# Substitutions in a minibinder against a DUF982 protein

The target was a DUF982 domain-containing protein from Phyllobacteriaceae.

Target sequence: MFLEAVVRTKRFRKPVIIQPGRIDRDRVVASVSDAAEVLLKDWPRPEGKSRRAAIEACLAVIRGEKPPRIARQAFIAAAKEARILLGEEI

Starting minibinder: SMARLEAKKEAFREAVLTARLLYEEFKSRAGPRPSGAMRRLLNEEHRLIQEGDRLLRIPVSERIVRRMEEIAARLEEIYAEQKRVAA

All structures and binding outcomes here were predicted by computer, not measured.

## E76→Y

The first mutant, E76→Y in the binder's third helix, came out behind the starting design in the prediction. E76 had rested against the target's M1, F2 and L3. With tyrosine there, the binder could not be placed reliably, so it was unclear whether the added bulk or the lost charge was responsible.

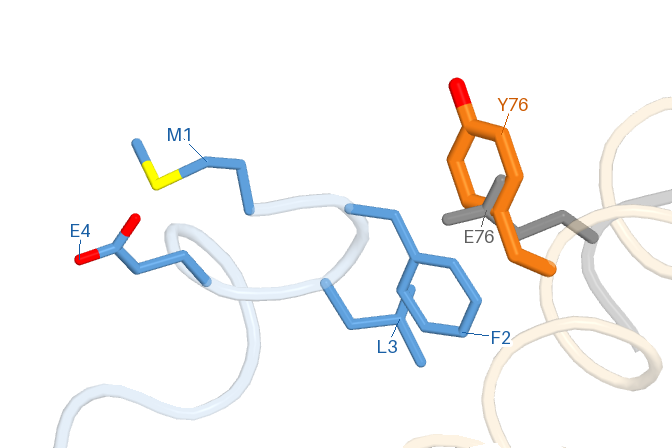
E76→Y, with the old side chain in gray, the new one in orange, and target M1, F2, L3 and E4 in blue. Here and below, any dashes link polar atoms that lie close in one sampled model; the text follows the consensus of the predictions, so the two can differ.

## A11→I

A11→I, in the first helix, left predicted binding about the same. Alanine had grazed target V7, and isoleucine only brushed target L3. Binder E14 gained contact with target V6 while binder T18 lost L3, suggesting a reshuffle at the edge of the interface.

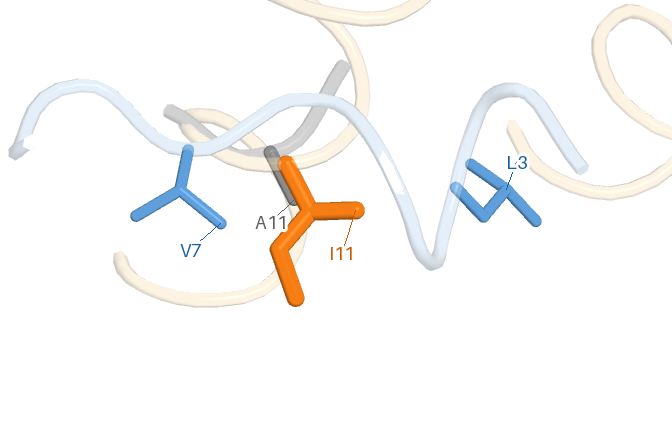
A11→I beside target L3 and V7.

## E14→K

Reversing a first-helix charge with E14→K made little difference to the prediction. Glutamate had lain against target V7 and R8 and hydrogen-bonded to T9, whereas lysine met V6 and V7. Neither the negative charge nor that bond appeared essential.

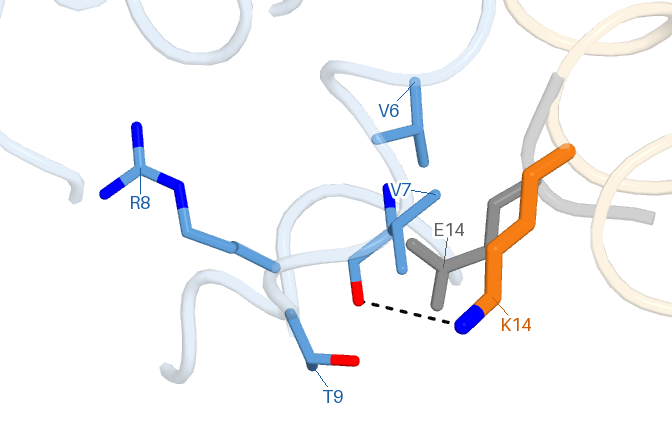
E14→K with target V6, V7, R8 and T9.

## E24→Q

E24→Q gave a poorer predicted binder. This first-helix glutamate had only skimmed target L40, yet its neutral counterpart left the complex without a dependable arrangement. So faint a contact did not explain the loss.

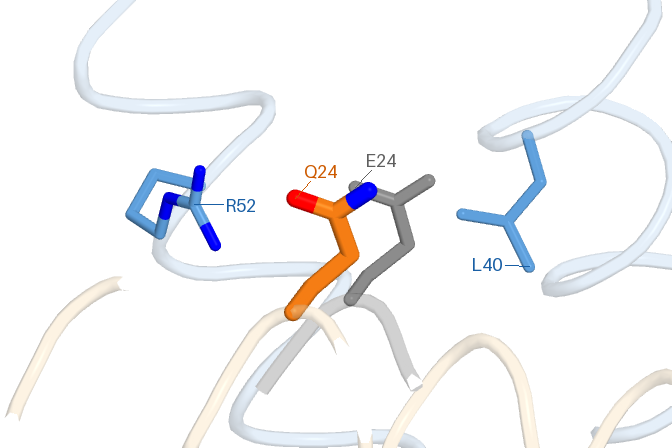
E24→Q near target L40 and R52.

## S61→D

The loop substitution S61→D finished level with the starting design. Neither residue held a lasting contact with the target, and small changes elsewhere, around target F2, L3 and V6, brought no net benefit. The starting sequence remained the working design.

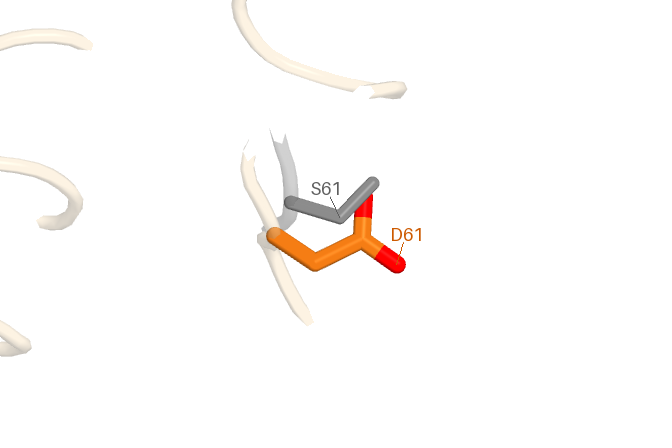
S61→D, with no target residue near enough to draw.

## E25→T

E25→T, in the first helix, came out ahead in the prediction. Glutamate had leaned on target L59; threonine met target E56 as the binder shifted. Binder S28 gained a hydrogen bond to target R52, binder R29 a salt bridge to E56, and binder Y79 packing against target R63. Some first-helix contacts with target F2 and L3 fell away.

Removing a negative charge near the acidic E56 may have let the helix settle there. This mutant became the working design.

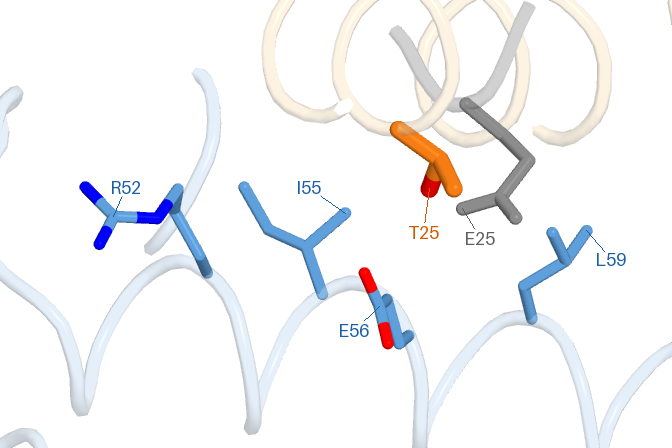
E25→T among target R52, I55, E56 and L59.

## R20→G

Removing a first-helix side chain with R20→G produced a better predicted binder. Arginine had pressed against target L40, which glycine scarcely reached. The binder shifted again: its L17 met target E37 and its D53 formed a salt bridge with target K41, while some packing against target C58 and R63 was lost.

Glycine usually destabilizes a helix, so the extra room, or the removal of a positive charge, presumably outweighed that cost. G20 was carried forward with T25.

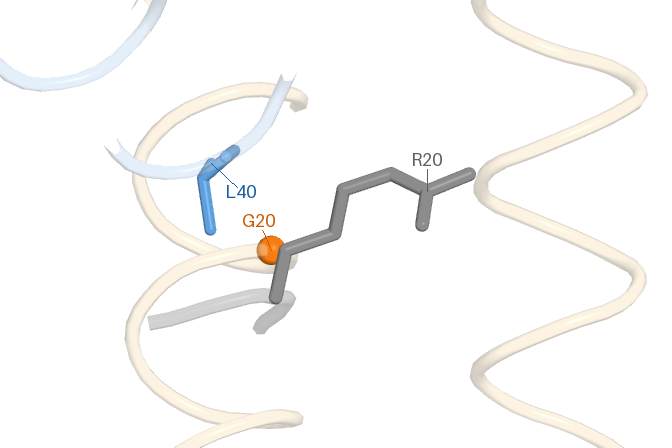
R20→G next to target L40.

## F12→W

The prediction hardly moved with F12→W. Phenylalanine, in the first helix, had made glancing contact with target L3, and the larger tryptophan found no consistent partner. A hydrogen bond appeared between binder T25 and target E56 without evident benefit, and the substitution was not kept.

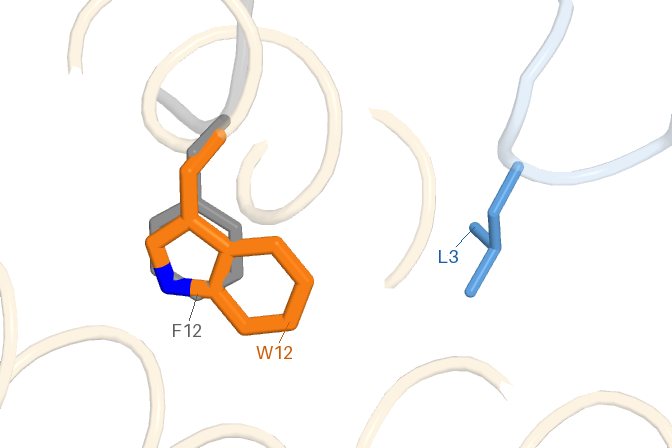
F12→W near target L3.

## L21→Y

L21→Y fell far behind the working design in the prediction. From the middle of the first helix, leucine had nestled among target A36, L40, I55 and L59. The mutant had no trustworthy placement on the target. A long, rigid ring tipped with a hydroxyl probably did not fit this hydrophobic pocket.

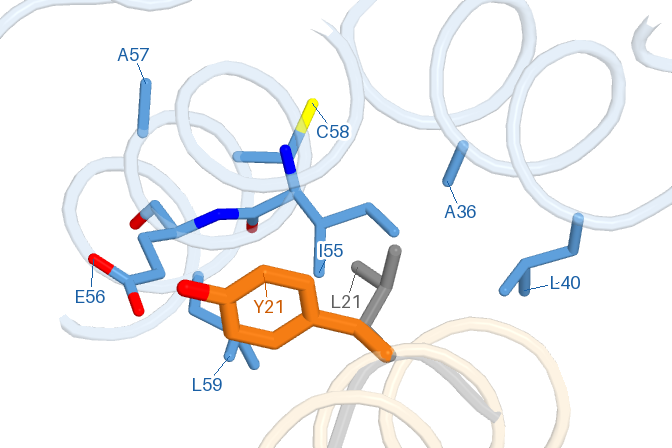
L21→Y laid onto the earlier design's pose, with target residues including A36, L40, I55, C58 and L59.

## A15→L

With A15→L, predicted binding was essentially unchanged. This first-helix position traded contact with target L3 for contact with F2. One hydrophobic partner seemed as good as the other, and alanine stayed.

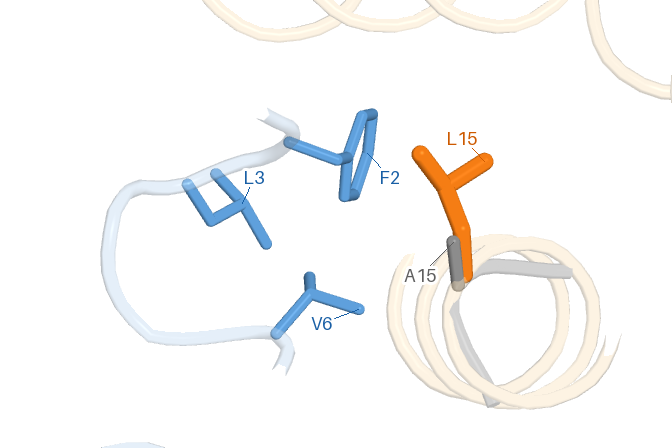
A15→L alongside target F2, L3 and V6.

## L22→A

Trimming the first helix with L22→A gave a better predicted binder. Leucine had sat against target L59, which alanine touched only lightly. The binder shifted, bringing its T18 against target I62, its L21 against target C58 and its T25 against target E56. Binder E24 lost a salt bridge to target R51.

The smaller side chain likely let its neighbors seat more fully, so giving up a direct contact could pay off elsewhere. A22 joined G20 and T25 in the working design.

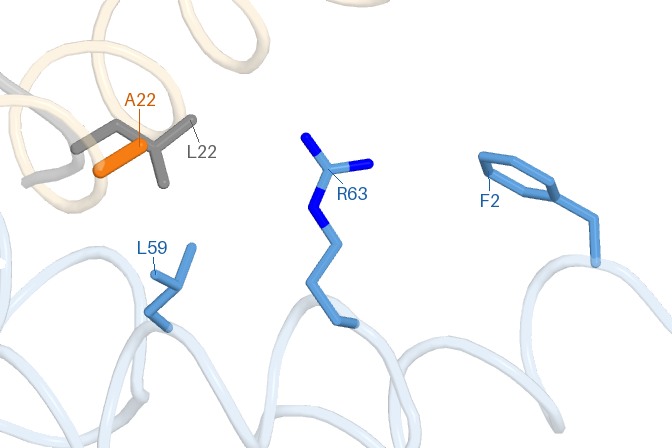
L22→A with target F2, L59 and R63.

## E76→H

E76→H was a far poorer predicted binder. In the working design, this third-helix glutamate now formed a salt bridge with target R63. Histidine kept no stable contact, and the binder adopted a different pose. Being mostly neutral, histidine probably could not replace an acid opposite arginine.

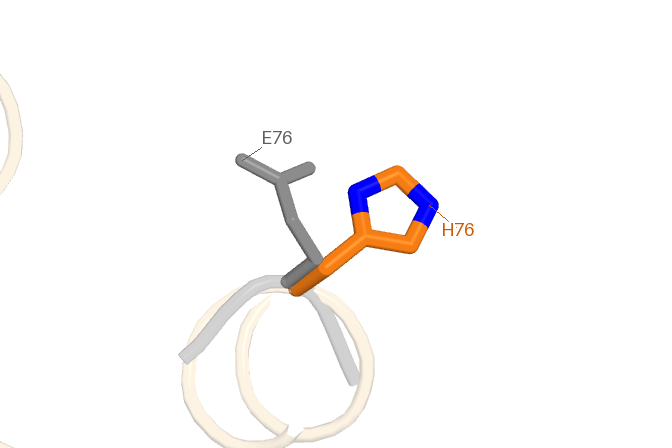
E76→H, with the old binder laid onto the new pose and no target residue close enough to show.

## T25→V

Exchanging a hydroxyl for a methyl group, T25→V, put the mutant far behind in the prediction. Threonine had fitted against target E56 and L59. The binder now docked differently, with valine merely brushing target A36 and L40. Since the two side chains are similar in size and shape, threonine's polarity likely mattered beside the charged E56.

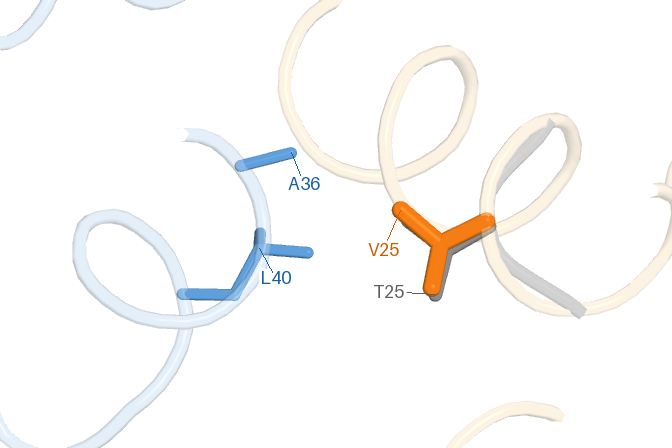
T25→V near target A36 and L40, with the old binder laid onto the new pose.

## A22→M

Predicted binding dropped sharply with A22→M. Methionine made fuller contact with target L59 than alanine had, but binder T25 lost its own hold on that residue. Leucine had also fared worse than alanine here, suggesting that bulk at this position kept the first helix from seating well.

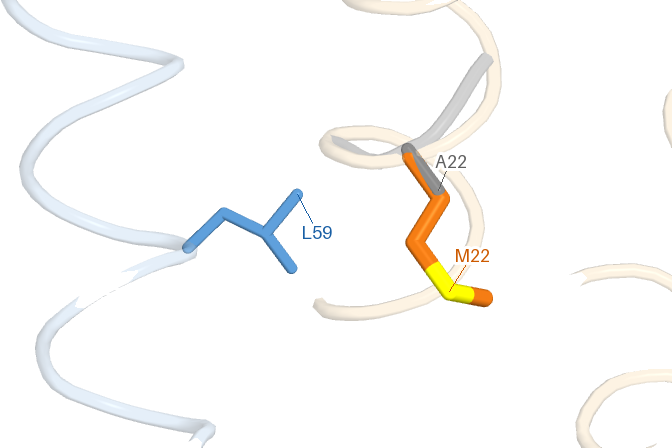
A22→M beside target L59.

## G20→S

G20→S came out far behind in the prediction. Where glycine had been just within reach of target L40, serine lay against target L59 in a shifted complex, and binder T25 lost contact with L59. With both arginine and serine trailing glycine, a need for close approach seemed a better explanation than charge alone.

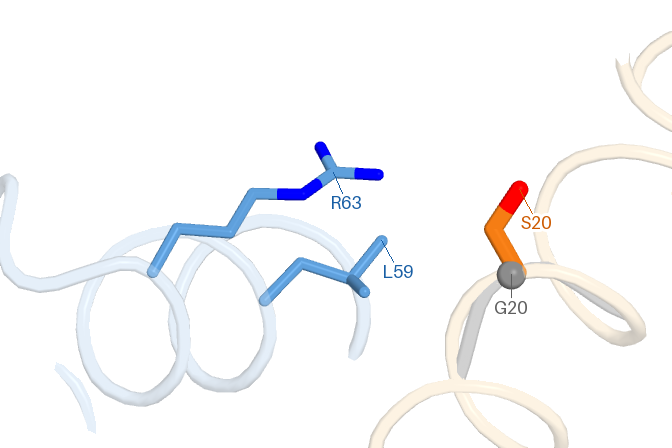
G20→S with target L59 and R63, the old binder laid onto the new pose.

## E14→A

E14→A roughly tied with the working design. Glutamate had by now acquired a hydrogen bond to target S33, while alanine only grazed target V7. As with lysine earlier, losing a hydrogen bond here carried no clear cost, perhaps because water could replace it. The working design kept E14.

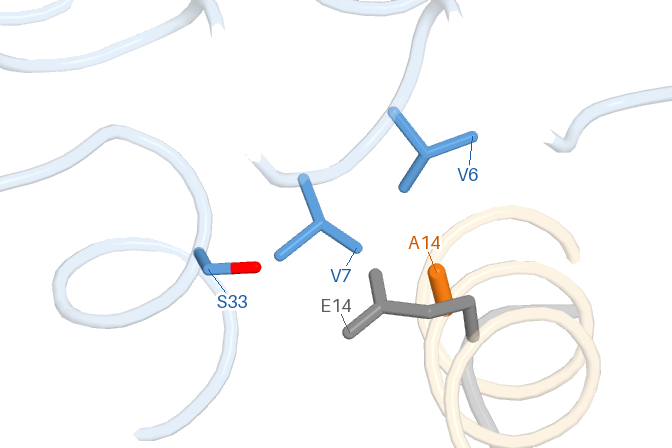
E14→A near target V6, V7 and S33.

## L17→F

L17→F made a much poorer predicted binder. This first-helix leucine had covered target S33, A36 and E37. Phenylalanine kept E37 and reached L40 but left S33 and A36. The flat ring probably matched the surface around those small residues less well than branched leucine did.

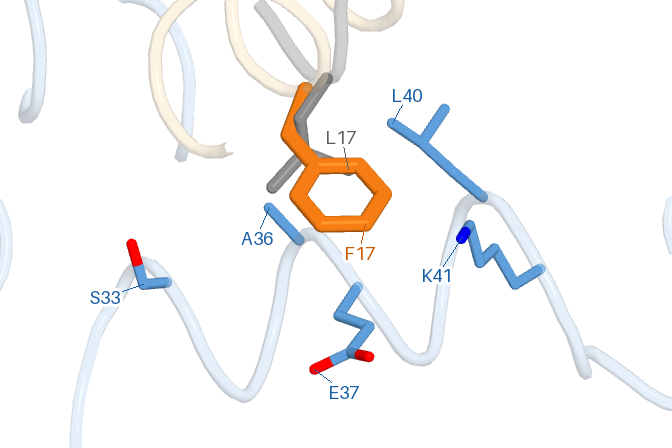
L17→F among target S33, A36, E37, L40 and K41.

## E24→Y

The E24→Y mutant came out neither ahead nor behind in the prediction. Glutamate had rested on target I55. Tyrosine kept that contact, spread across target E47, R51 and R52, and hydrogen-bonded to E47, while binder A11 met target L3. The broader footprint brought no predicted advantage, so E24 stayed.

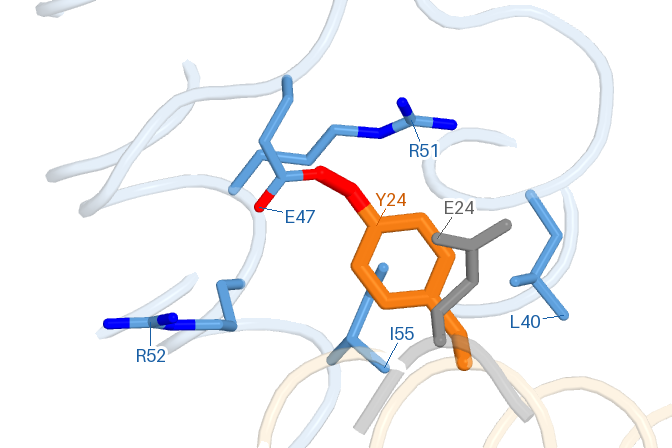
E24→Y with target L40, E47, R51, R52 and I55.

## L21→G

L21→G yielded a far poorer predicted binder. Leucine had filled the pocket lined by target A36, L40, I55, C58 and L59, and without it no reliable complex emerged. Glycine presumably left the pocket empty and may also have loosened the helix. Together with the tyrosine result, this pointed to a need for a hydrophobic side chain of matching size.

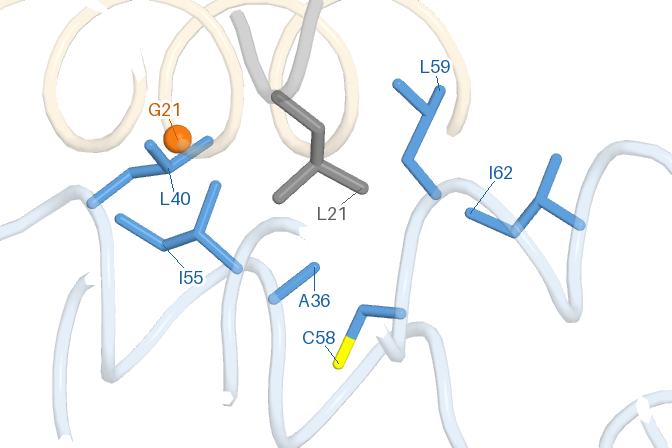
L21→G laid onto the earlier design's pose, with target A36, L40, I55, C58, L59 and I62.

## The final design: R20→G, L22→A and E25→T

The best design overall carried R20→G, L22→A and E25→T. It came out far ahead of the start in the prediction, with a confidently modelled interface.

Final sequence: SMARLEAKKEAFREAVLTAGLAYETFKSRAGPRPSGAMRRLLNEEHRLIQEGDRLLRIPVSERIVRRMEEIAARLEEIYAEQKRVAA

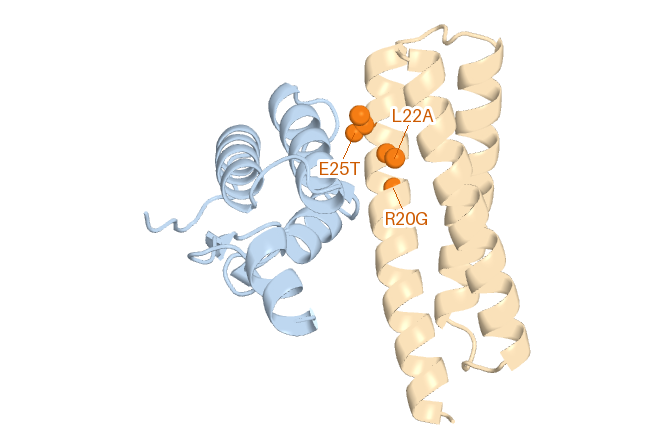
The whole final complex, with the target in pale blue, the binder in pale orange and the side chains that differ from the start as orange spheres.

## What this target wants from a binder

The predictions favored a helix lying close against the target's hydrophobic patch. Binder L21 occupied the pocket of target A36, L40, I55, C58 and L59, flanked by binder L17 on target S33, A36 and E37, and binder T18 on target I62. Leucine did far better than the aromatic replacements at 17 and 21, and than glycine at 21.

Around that anchor, the predictions preferred small residues: glycine at 20, alanine at 22 and a polar, uncharged threonine at 25. Farther out, charges were complementary, with binder R29 paired to target E56 and binder E76 to target R63. Binder Y79 lay across target L59 and R63, although it, T18 and R29 were never varied.

Binder positions 11, 12, 14, 15 and 61 tolerated the substitutions tried. Position 24 was less clear, accepting tyrosine in the final design but not glutamine in the starting one. The changes to avoid, by these predictions, were adding a side chain at 20, adding bulk at 22, placing glutamate or valine at 25, removing the acid at 76, and reshaping the leucines at 17 and 21.